The target was a HEAT repeat domain-containing protein from Aquisalinus, possibly a single domain of it.

Target sequence: MLTDGWTKSEAEAILAGDNRTEMAQTLIAVTMSPPDLDWAQEICIRFARHEDDYLRGNAILGFGHIARVLGALDRKRVSPIVTAALSDPSPFVRSHAESACEDLAHFLGWPTRQAS

Starting minibinder sequence: MKVNEKKAELLEIAEYYKISKEEFDEIIDENPEELEEEFEKIIEDPNLNDEERLFEMAQYIVFLIKRKEREEEQ

Predicted complex (target, then binder):
Amino acid sequence: MLTDGWTKSEAEAILAGDNRTEMAQTLIAVTMSPPDLDWAQEICIRFARHEDDYLRGNAILGFGHIARVLGALDRKRVSPIVTAALSDPSPFVRSHAESACEDLAHFLGWPTRQAS
Amino acid sequence: MKVNEKKAELLEIAEYYKISKEEFDEIIDENPEELEEEFEKIIEDPNLNDEERLFEMAQYIVFLIKRKEREEEQ
């Protein structure tokens, strides 16, 4: 788990590793305390396609965290990803996508459960 | 499983995510049945290990905080 006062370099080292539990903890930490939008958003976009549904689902949920904390996301890139996650084969991912959609609607004004 | 059995561990995680003890306590006090139900689902998920379950439980508490924020802004 990242220590308080962590750096982007420390977060990226964990995410480049192979411990999915620590990687998910890092996804949550960087989205709950994002140092900047572009960096945090890129991480979630990258992990939204991960083969492991635990990582993929937490990346999708992370968009909701960023929306709450920073009040912005790149809608053009992010909305199709979250919309596709509502139909993900994993029920874990679908559930986290529903939670993310609620956050995106509330904090950013995006349409609920719709693309774009 | 009862929320109180894991409360100290969950508070430690919540504080790591910059959630105050006051917010954490309030959400738990306001949502006892919903948390018990959702925590049972997380415990029964065979794809998760025990550490992952704790973090998913903490994420549900965060979800409830976000929901409360939405309701207070209306």

All structures and binding outcomes below were computed, and none was measured.

## Trial 1

Four binder mutations were combined: tyrosine 17 to glutamine, lysine 18 to phenylalanine, leucine 48 to phenylalanine and glutamate 73 to histidine. On the target, Tyr17 had rested against Ile28 and Met32, Lys18 had paired with Asp4, Leu48 had touched Tyr54, and Glu73 had hydrogen-bonded to His106.

Computed binding went down sharply, and the starting design remained the baseline. No reliable complex was predicted, and the loss could not be assigned to any one mutation.

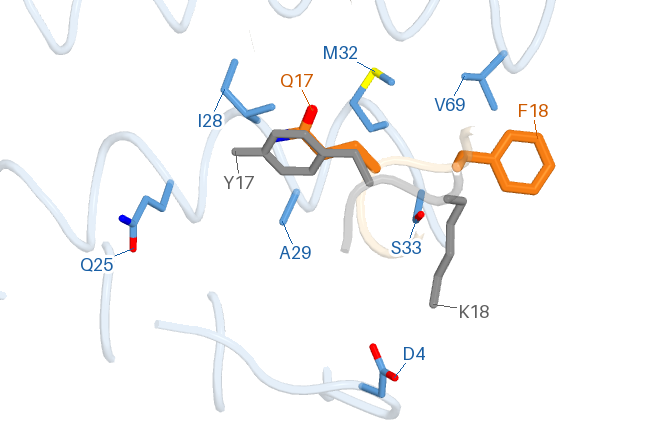
Tyrosine 17 to glutamine and lysine 18 to phenylalanine near target Asp4, Ile28 and Met32, with old side chains gray, new ones orange and target residues blue. Throughout, dashed lines are the polar contacts of just the one model drawn; the description keeps to bonds found in a majority of the models.

## Trial 2

The binder's loop residue that formed a salt bridge with target Asp4 was mutated alone, lysine 18 to serine.

Computed binding fell steeply, so the mutation was dropped. The binder could no longer be placed with confidence. Serine is short and uncharged, and the starting design may have depended on lysine's reach or charge.

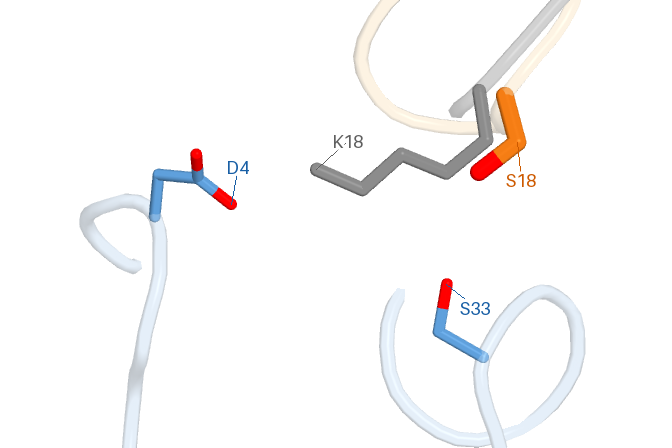
Lysine 18 to serine, overlaid on the earlier pose near target Asp4 and Ser33.

## Trial 3

Binder helix 4 received valine 62 to histidine and lysine 66 to arginine. Val62 had touched target Met32, while Lys66 had hydrogen-bonded to target His65, lain against Arg68 and paired with Asp103.

Computed binding went up, and this variant became the baseline. His62 kept the Met32 contact and added a hydrogen bond to target Arg68. Arg66 retained the Asp103 salt bridge and hydrogen-bonded to target Ser99 instead of His65. The extra polar groups plausibly helped, though neither mutation was tested alone. Binder Lys18 lost its salt bridge, which was therefore dispensable here.

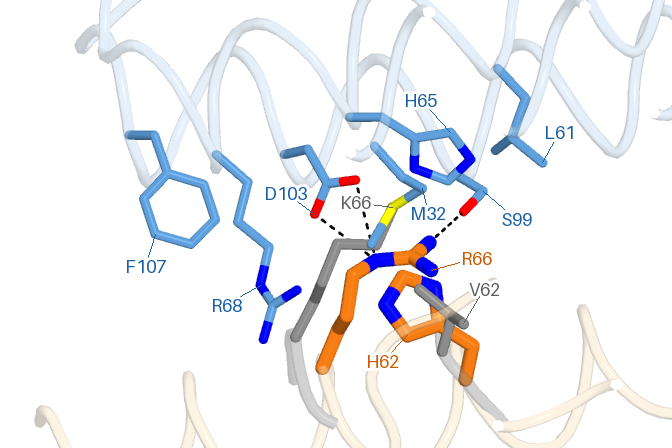
Valine 62 to histidine and lysine 66 to arginine beside target Met32, Arg68, Ser99 and Asp103.

## Trial 4

The binder mutations were tyrosine 16 to phenylalanine, tyrosine 17 to phenylalanine, glutamate 56 to glutamine and arginine 66 to isoleucine. Both tyrosines had touched target Ile28, and Tyr16 had also hydrogen-bonded to the backbone of target Leu2. Glu56 had hydrogen-bonded to target His96 beside Tyr54 and Phe92, and Arg66 had paired with target Asp103.

The result was a large drop in computed binding, and the baseline stood. No dependable pose emerged. Removing two interface charges and two hydroxyls together may have cost too many polar interactions.

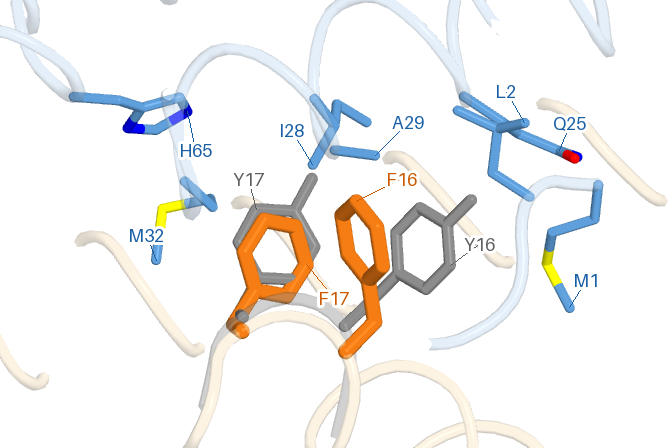
Tyrosines 16 and 17 to phenylalanine, overlaid on the earlier pose near target Leu2, Ile28 and Met32.

## Trial 5

Glutamate 52 to arginine was paired with phenylalanine 63 to tyrosine in binder helix 4. Glu52 had formed a salt bridge with target Arg20 and a hydrogen bond with Thr21, whereas Phe63 had only grazed target Ser99 and Glu102.

Computed binding went far down, and neither mutation was kept. The predicted placement was unreliable. Repulsion between Arg52 and target Arg20 was the likelier cause, although the tyrosine could have contributed.

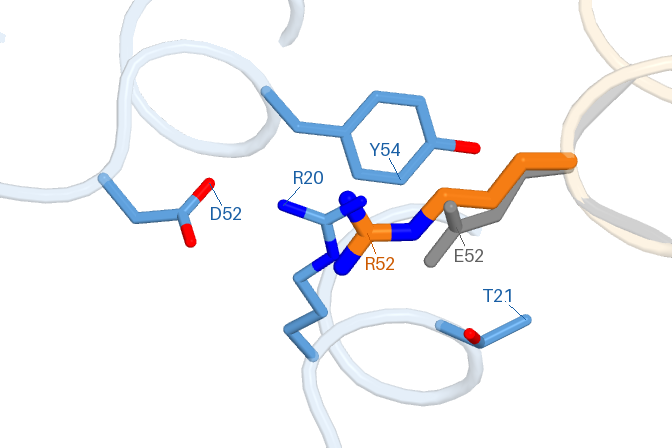
Glutamate 52 to arginine, overlaid on the earlier pose beside target Arg20, Thr21 and Tyr54.

## Trial 6

Binder helix 1 carried one mutation, tyrosine 16 to lysine. The tyrosine had lain against target Met1, Gln25, Ile28 and Ala29 and hydrogen-bonded to the Leu2 backbone.

Computed binding rose, making Lys16 part of the baseline. The lysine made no persistent target contact, and some contacts elsewhere were lost, including the hydrogen bond from binder His62. However, binder Tyr17 regained target Met32, Glu56 bonded to target Asn58, and Gln59 settled against target Ile28. Removing the bulky ring may have let these residues seat better.

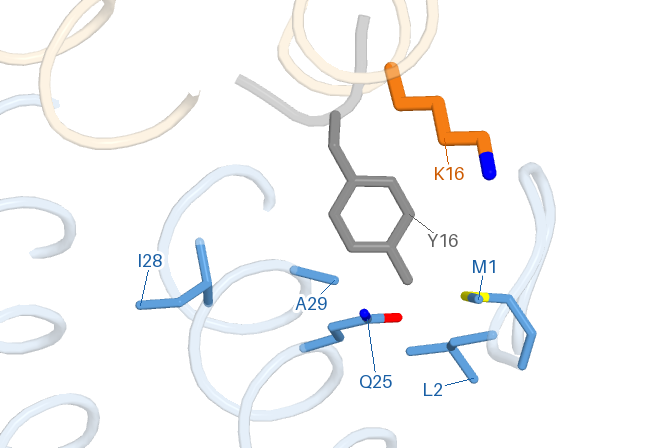
Tyrosine 16 to lysine near target Met1, Leu2, Gln25 and Ile28.

## Trial 7

Tyrosine 17 to valine and histidine 62 to tryptophan altered two binder residues that touched target Met32. Tyr17 had also covered target Ile28.

The pair sent computed binding sharply down and was discarded. Val17 lost Ile28 and scarcely reached Met32, while Trp62 spread across target Met32, His65 and Arg68. Valine was probably too short for the hydrophobic patch, though crowding by tryptophan was also possible.

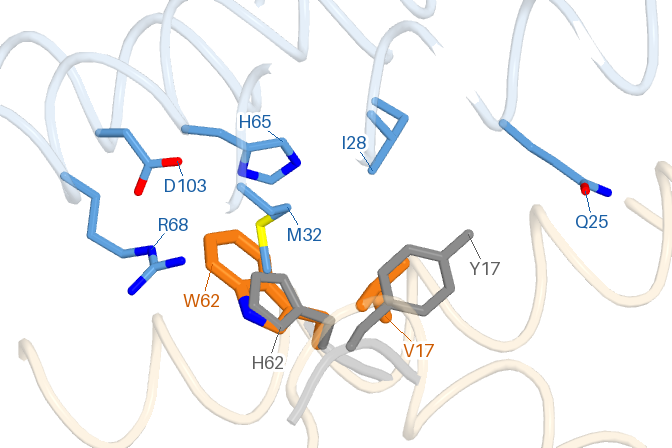
Tyrosine 17 to valine and histidine 62 to tryptophan near target Ile28, Met32, His65 and Arg68.

## Trial 8

Binder helix 4 received phenylalanine 63 to methionine and arginine 70 to phenylalanine. Phe63 had rested on target Ser99 and Glu102. Arg70 had formed salt bridges with target Glu102 and Asp103 and touched His106.

Computed binding dropped heavily, leaving the baseline as it was. The complex was not predicted with confidence. A neutral ring cannot pair with acidic side chains, so position 70 was the more likely source of the loss.

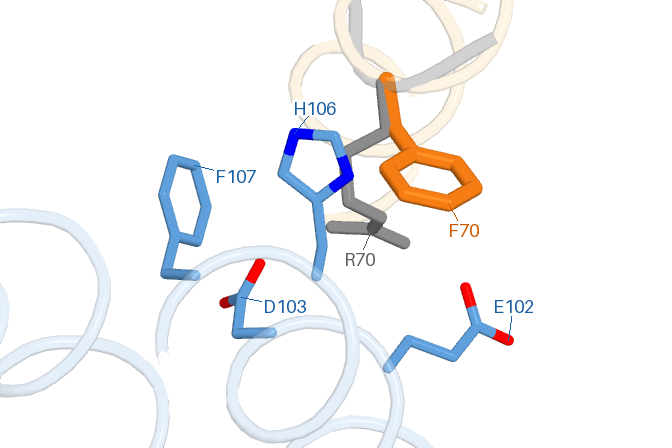
Arginine 70 to phenylalanine, overlaid on the earlier pose near target Glu102, Asp103 and His106.

## Trial 9

Leucine 10 to valine and tyrosine 17 to phenylalanine both lay in binder helix 1. Leu10 had no lasting target contact, and Tyr17 had covered target Ile28 and Met32.

Computed binding went up, and both mutations were carried forward. Phe17 held the same contacts, and Val10 stayed off the interface. Binder Glu56 gained a hydrogen bond to target Tyr54, and binder Arg67 a salt bridge to target Glu102. A ring without a hydroxyl may suit the nonpolar patch better, but an indirect effect of Val10 was not excluded.

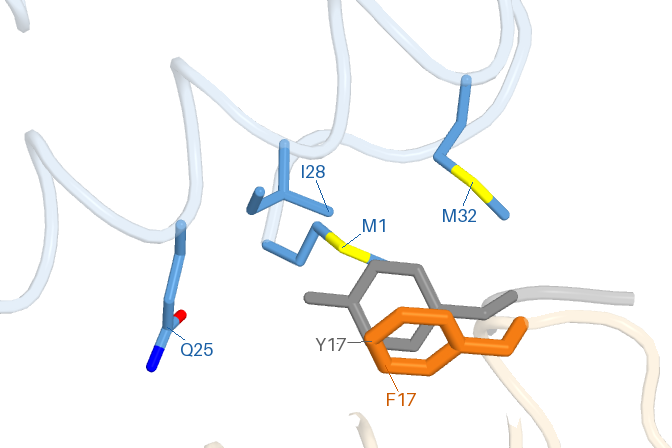
Tyrosine 17 to phenylalanine beside target Ile28 and Met32.

## Trial 10

Glutamine 59 to tyrosine changed a residue in the middle of binder helix 4 that had touched target Ile28 and hydrogen-bonded to Asn58.

A steep fall in computed binding followed, and Gln59 was retained. The variant had no trustworthy pose. This central site probably lacked room for a rigid ring, which would also struggle to reproduce the amide's hydrogen bond.

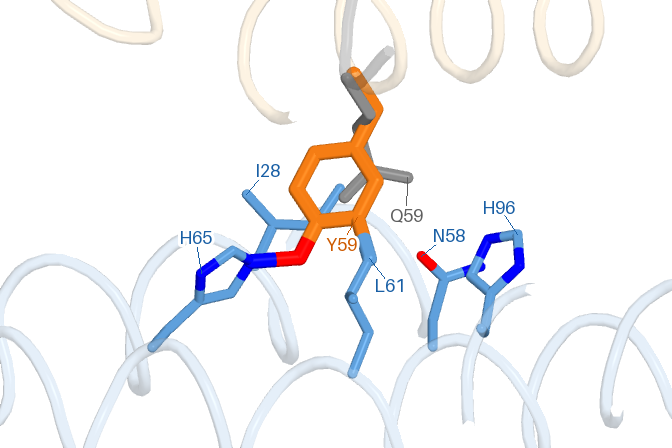
Glutamine 59 to tyrosine near target Ile28, Asn58 and Leu61.

## Trial 11

The next binder mutation was phenylalanine 55 to methionine, in helix 4. The ring had sat against target Met1, Gln25 and Ile28.

Computed binding went down by a wide margin, and the baseline was kept. Met55 touched target Gln25 and Tyr54 but neither Met1 nor Ile28. Binder Glu56 lost its hydrogen bond to Tyr54, and binder Phe63 lost its contacts. Hydrophobicity alone seemed insufficient, suggesting that the broad ring helped position the helix.

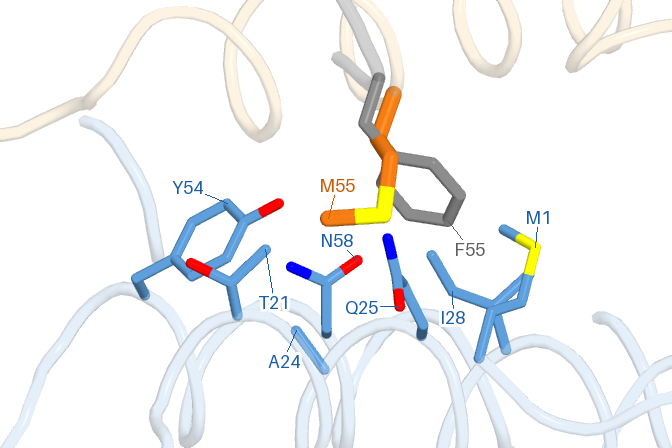
Phenylalanine 55 to methionine among target Met1, Gln25, Ile28 and Tyr54.

## Trial 12

The binder received phenylalanine 17 to asparagine and arginine 67 to glutamate. Phe17 had covered target Ile28 and Met32, and Arg67 had paired with target Glu102.

Computed binding declined, and both mutations were set aside. Asn17 only brushed Met32, and Glu67 placed a negative charge near Glu102. Lost hydrophobic contact, charge repulsion or both could have been responsible.

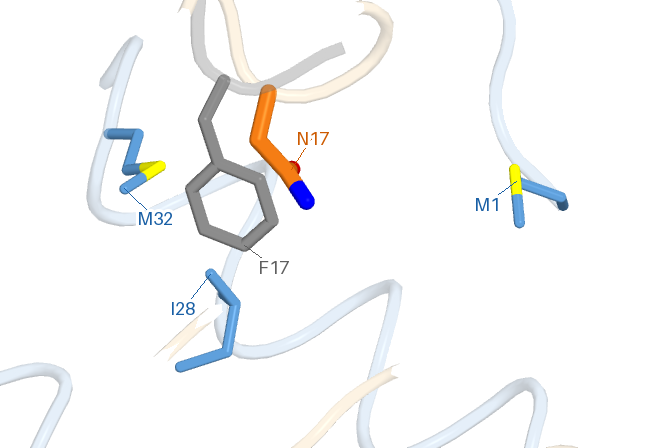
Phenylalanine 17 to asparagine near target Ile28 and Met32.

## Trial 13

Four binder residues without steady target contacts were mutated: methionine 1 to asparagine, glutamate 15 to lysine, isoleucine 19 to valine and isoleucine 43 to glutamate.

Computed binding went up, and all four entered the baseline. None of the new residues engaged the target consistently, so the contacts did not explain the gain.

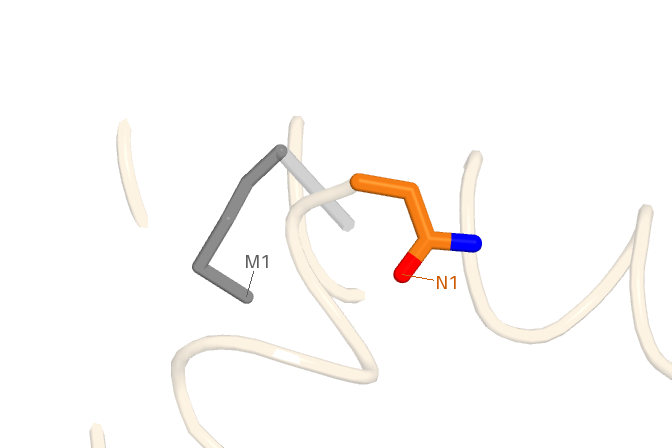
Methionine 1 to asparagine in the overlaid binders, with no target residue close enough to draw.

## Trial 14

Phenylalanine 55 to lysine was combined with arginine 70 to glutamate. Binder Phe55 had contacted target Met1, Gln25 and Ile28, while binder Arg70 had paired with target Glu102 and Asp103.

Computed binding fell sharply, and the variant was rejected. It yielded no credible pose. Either mutation might have sufficed, since one put a charge on a largely nonpolar surface and the other set an acid against two acids.

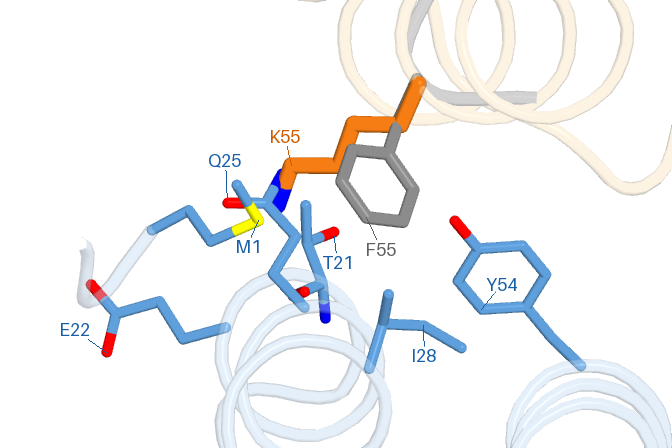
Phenylalanine 55 to lysine, overlaid on the earlier pose near target Met1, Gln25 and Ile28.

## Trial 15

Phenylalanine 63 to lysine replaced the binder ring lying against target Ser99 and Glu102.

Computed binding held about level, and the baseline kept Phe63. Lys63 hydrogen-bonded to Ser99, while binder Arg67 lost its salt bridge to Glu102. These changes may have offset each other, and this polar site evidently did not require a ring.

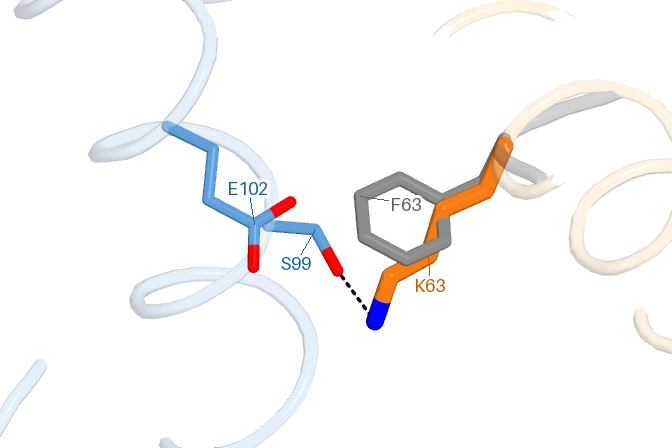
Phenylalanine 63 to lysine beside target Ser99 and Glu102.

## Trial 16

Alanine 8 to glutamate and glutamate 44 to lysine changed binder helices 1 and 3, at positions with no regular target contact.

Computed binding barely moved, and neither was adopted. Both new side chains stayed clear of the target, which probably explained the lack of effect.

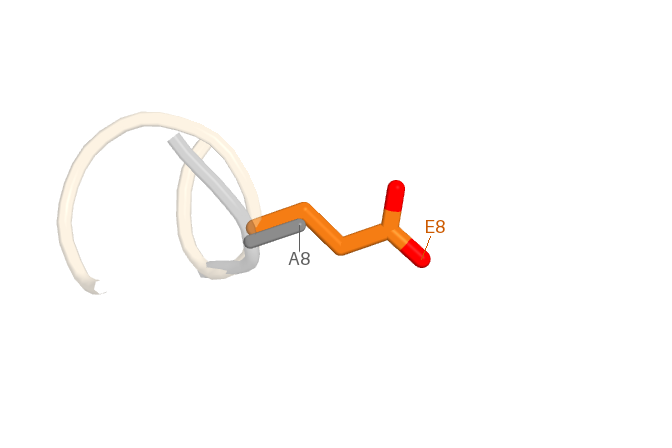
Alanine 8 to glutamate, with no target residue close enough to draw.

## Trial 17

Lysine 16 to tyrosine restored the binder's original residue. By this stage, Lys16 rested against target Met1 and Thr3.

Computed binding went down steeply, so the lysine stayed. Tyr16 touched only Met1, and the Glu56 hydrogen bond to target Tyr54 and the Arg67 salt bridge to target Glu102 disappeared. As in trial 6, the ring appeared to hinder the seating of binder helix 4.

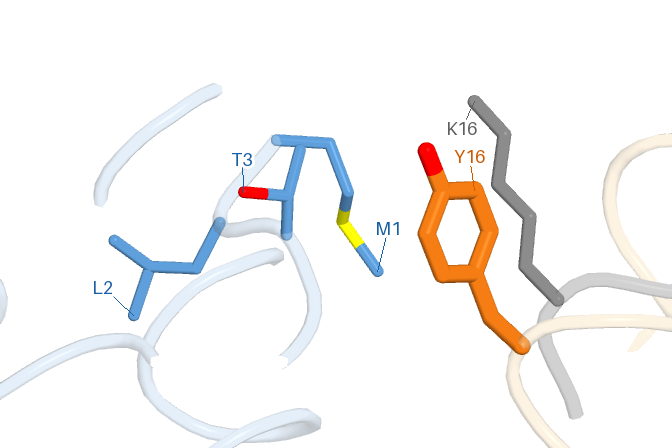
Lysine 16 to tyrosine near target Met1, Leu2 and Thr3.

## Trial 18

Proline 46 to lysine altered a binder loop position that had no stable target contact.

Computed binding was essentially unchanged, and the baseline was retained. Lys46 likewise formed no lasting contact, and the loop apparently tolerated losing proline's rigidity.

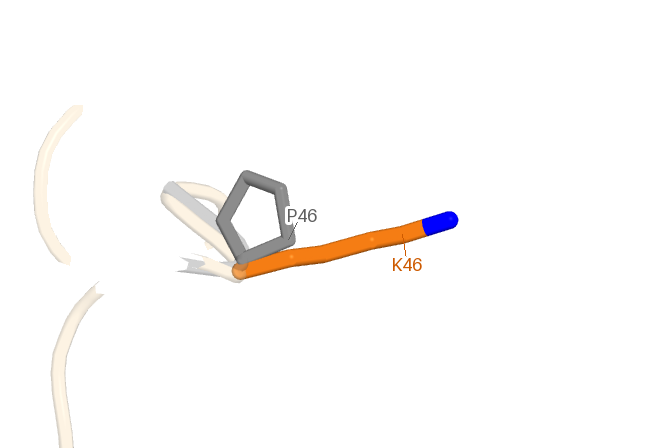
Proline 46 to lysine, with no target residue close enough to draw.

## Final design and target preferences

The best design came from trial 13 and included the mutations from trials 3, 6 and 9. Its computed binding was far above that of the starting design, and its interface was predicted confidently.

Final sequence: NKVNEKKAEVLEIAKKFKVSKEEFDEIIDENPEELEEEFEKIEEDPNLNDEERLFEMAQYIHFLIRRKEREEEQ

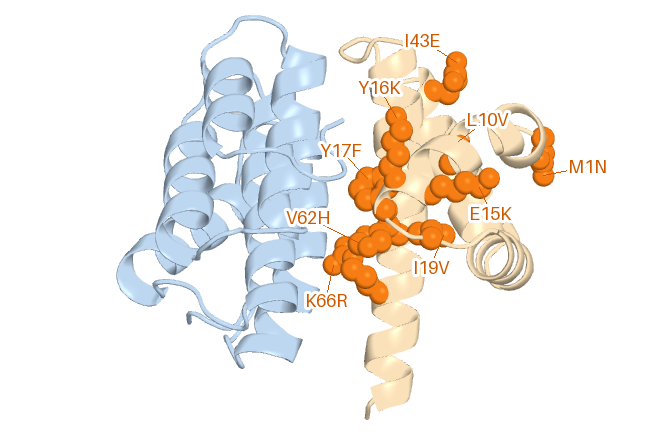
The final complex, with the target pale blue, the binder pale orange and side chains that differ from the start as orange spheres.

The predictions favored aromatic rings at binder positions 17 and 55, covering target Ile28 together with Met32 and Met1, respectively. The evidence was firmest for Phe55, where even methionine fell short. Position 16 preferred flexible lysine to tyrosine, and position 59 preferred glutamine, bonded to target Asn58, to tyrosine.

Around this core, the favored designs matched the target's polar groups. Binder Glu52 paired with target Arg20, binder Glu56 hydrogen-bonded to target Tyr54, Asn58 and His96, and binder Arg67 and Arg70 faced the acidic patch of target Glu102 and Asp103. Support for these positions came from combined mutations, as it did for His62 and Arg66, which ended up against target Met32 and Arg68 without their initial polar bonds. Position 63 accepted either phenylalanine or lysine.

On these predictions, a binder should avoid small or charged replacements for the rings at 17 and 55, tyrosine at 16 or 59, a positive charge facing target Arg20, and acidic or nonpolar replacements for the arginines facing target Glu102 and Asp103.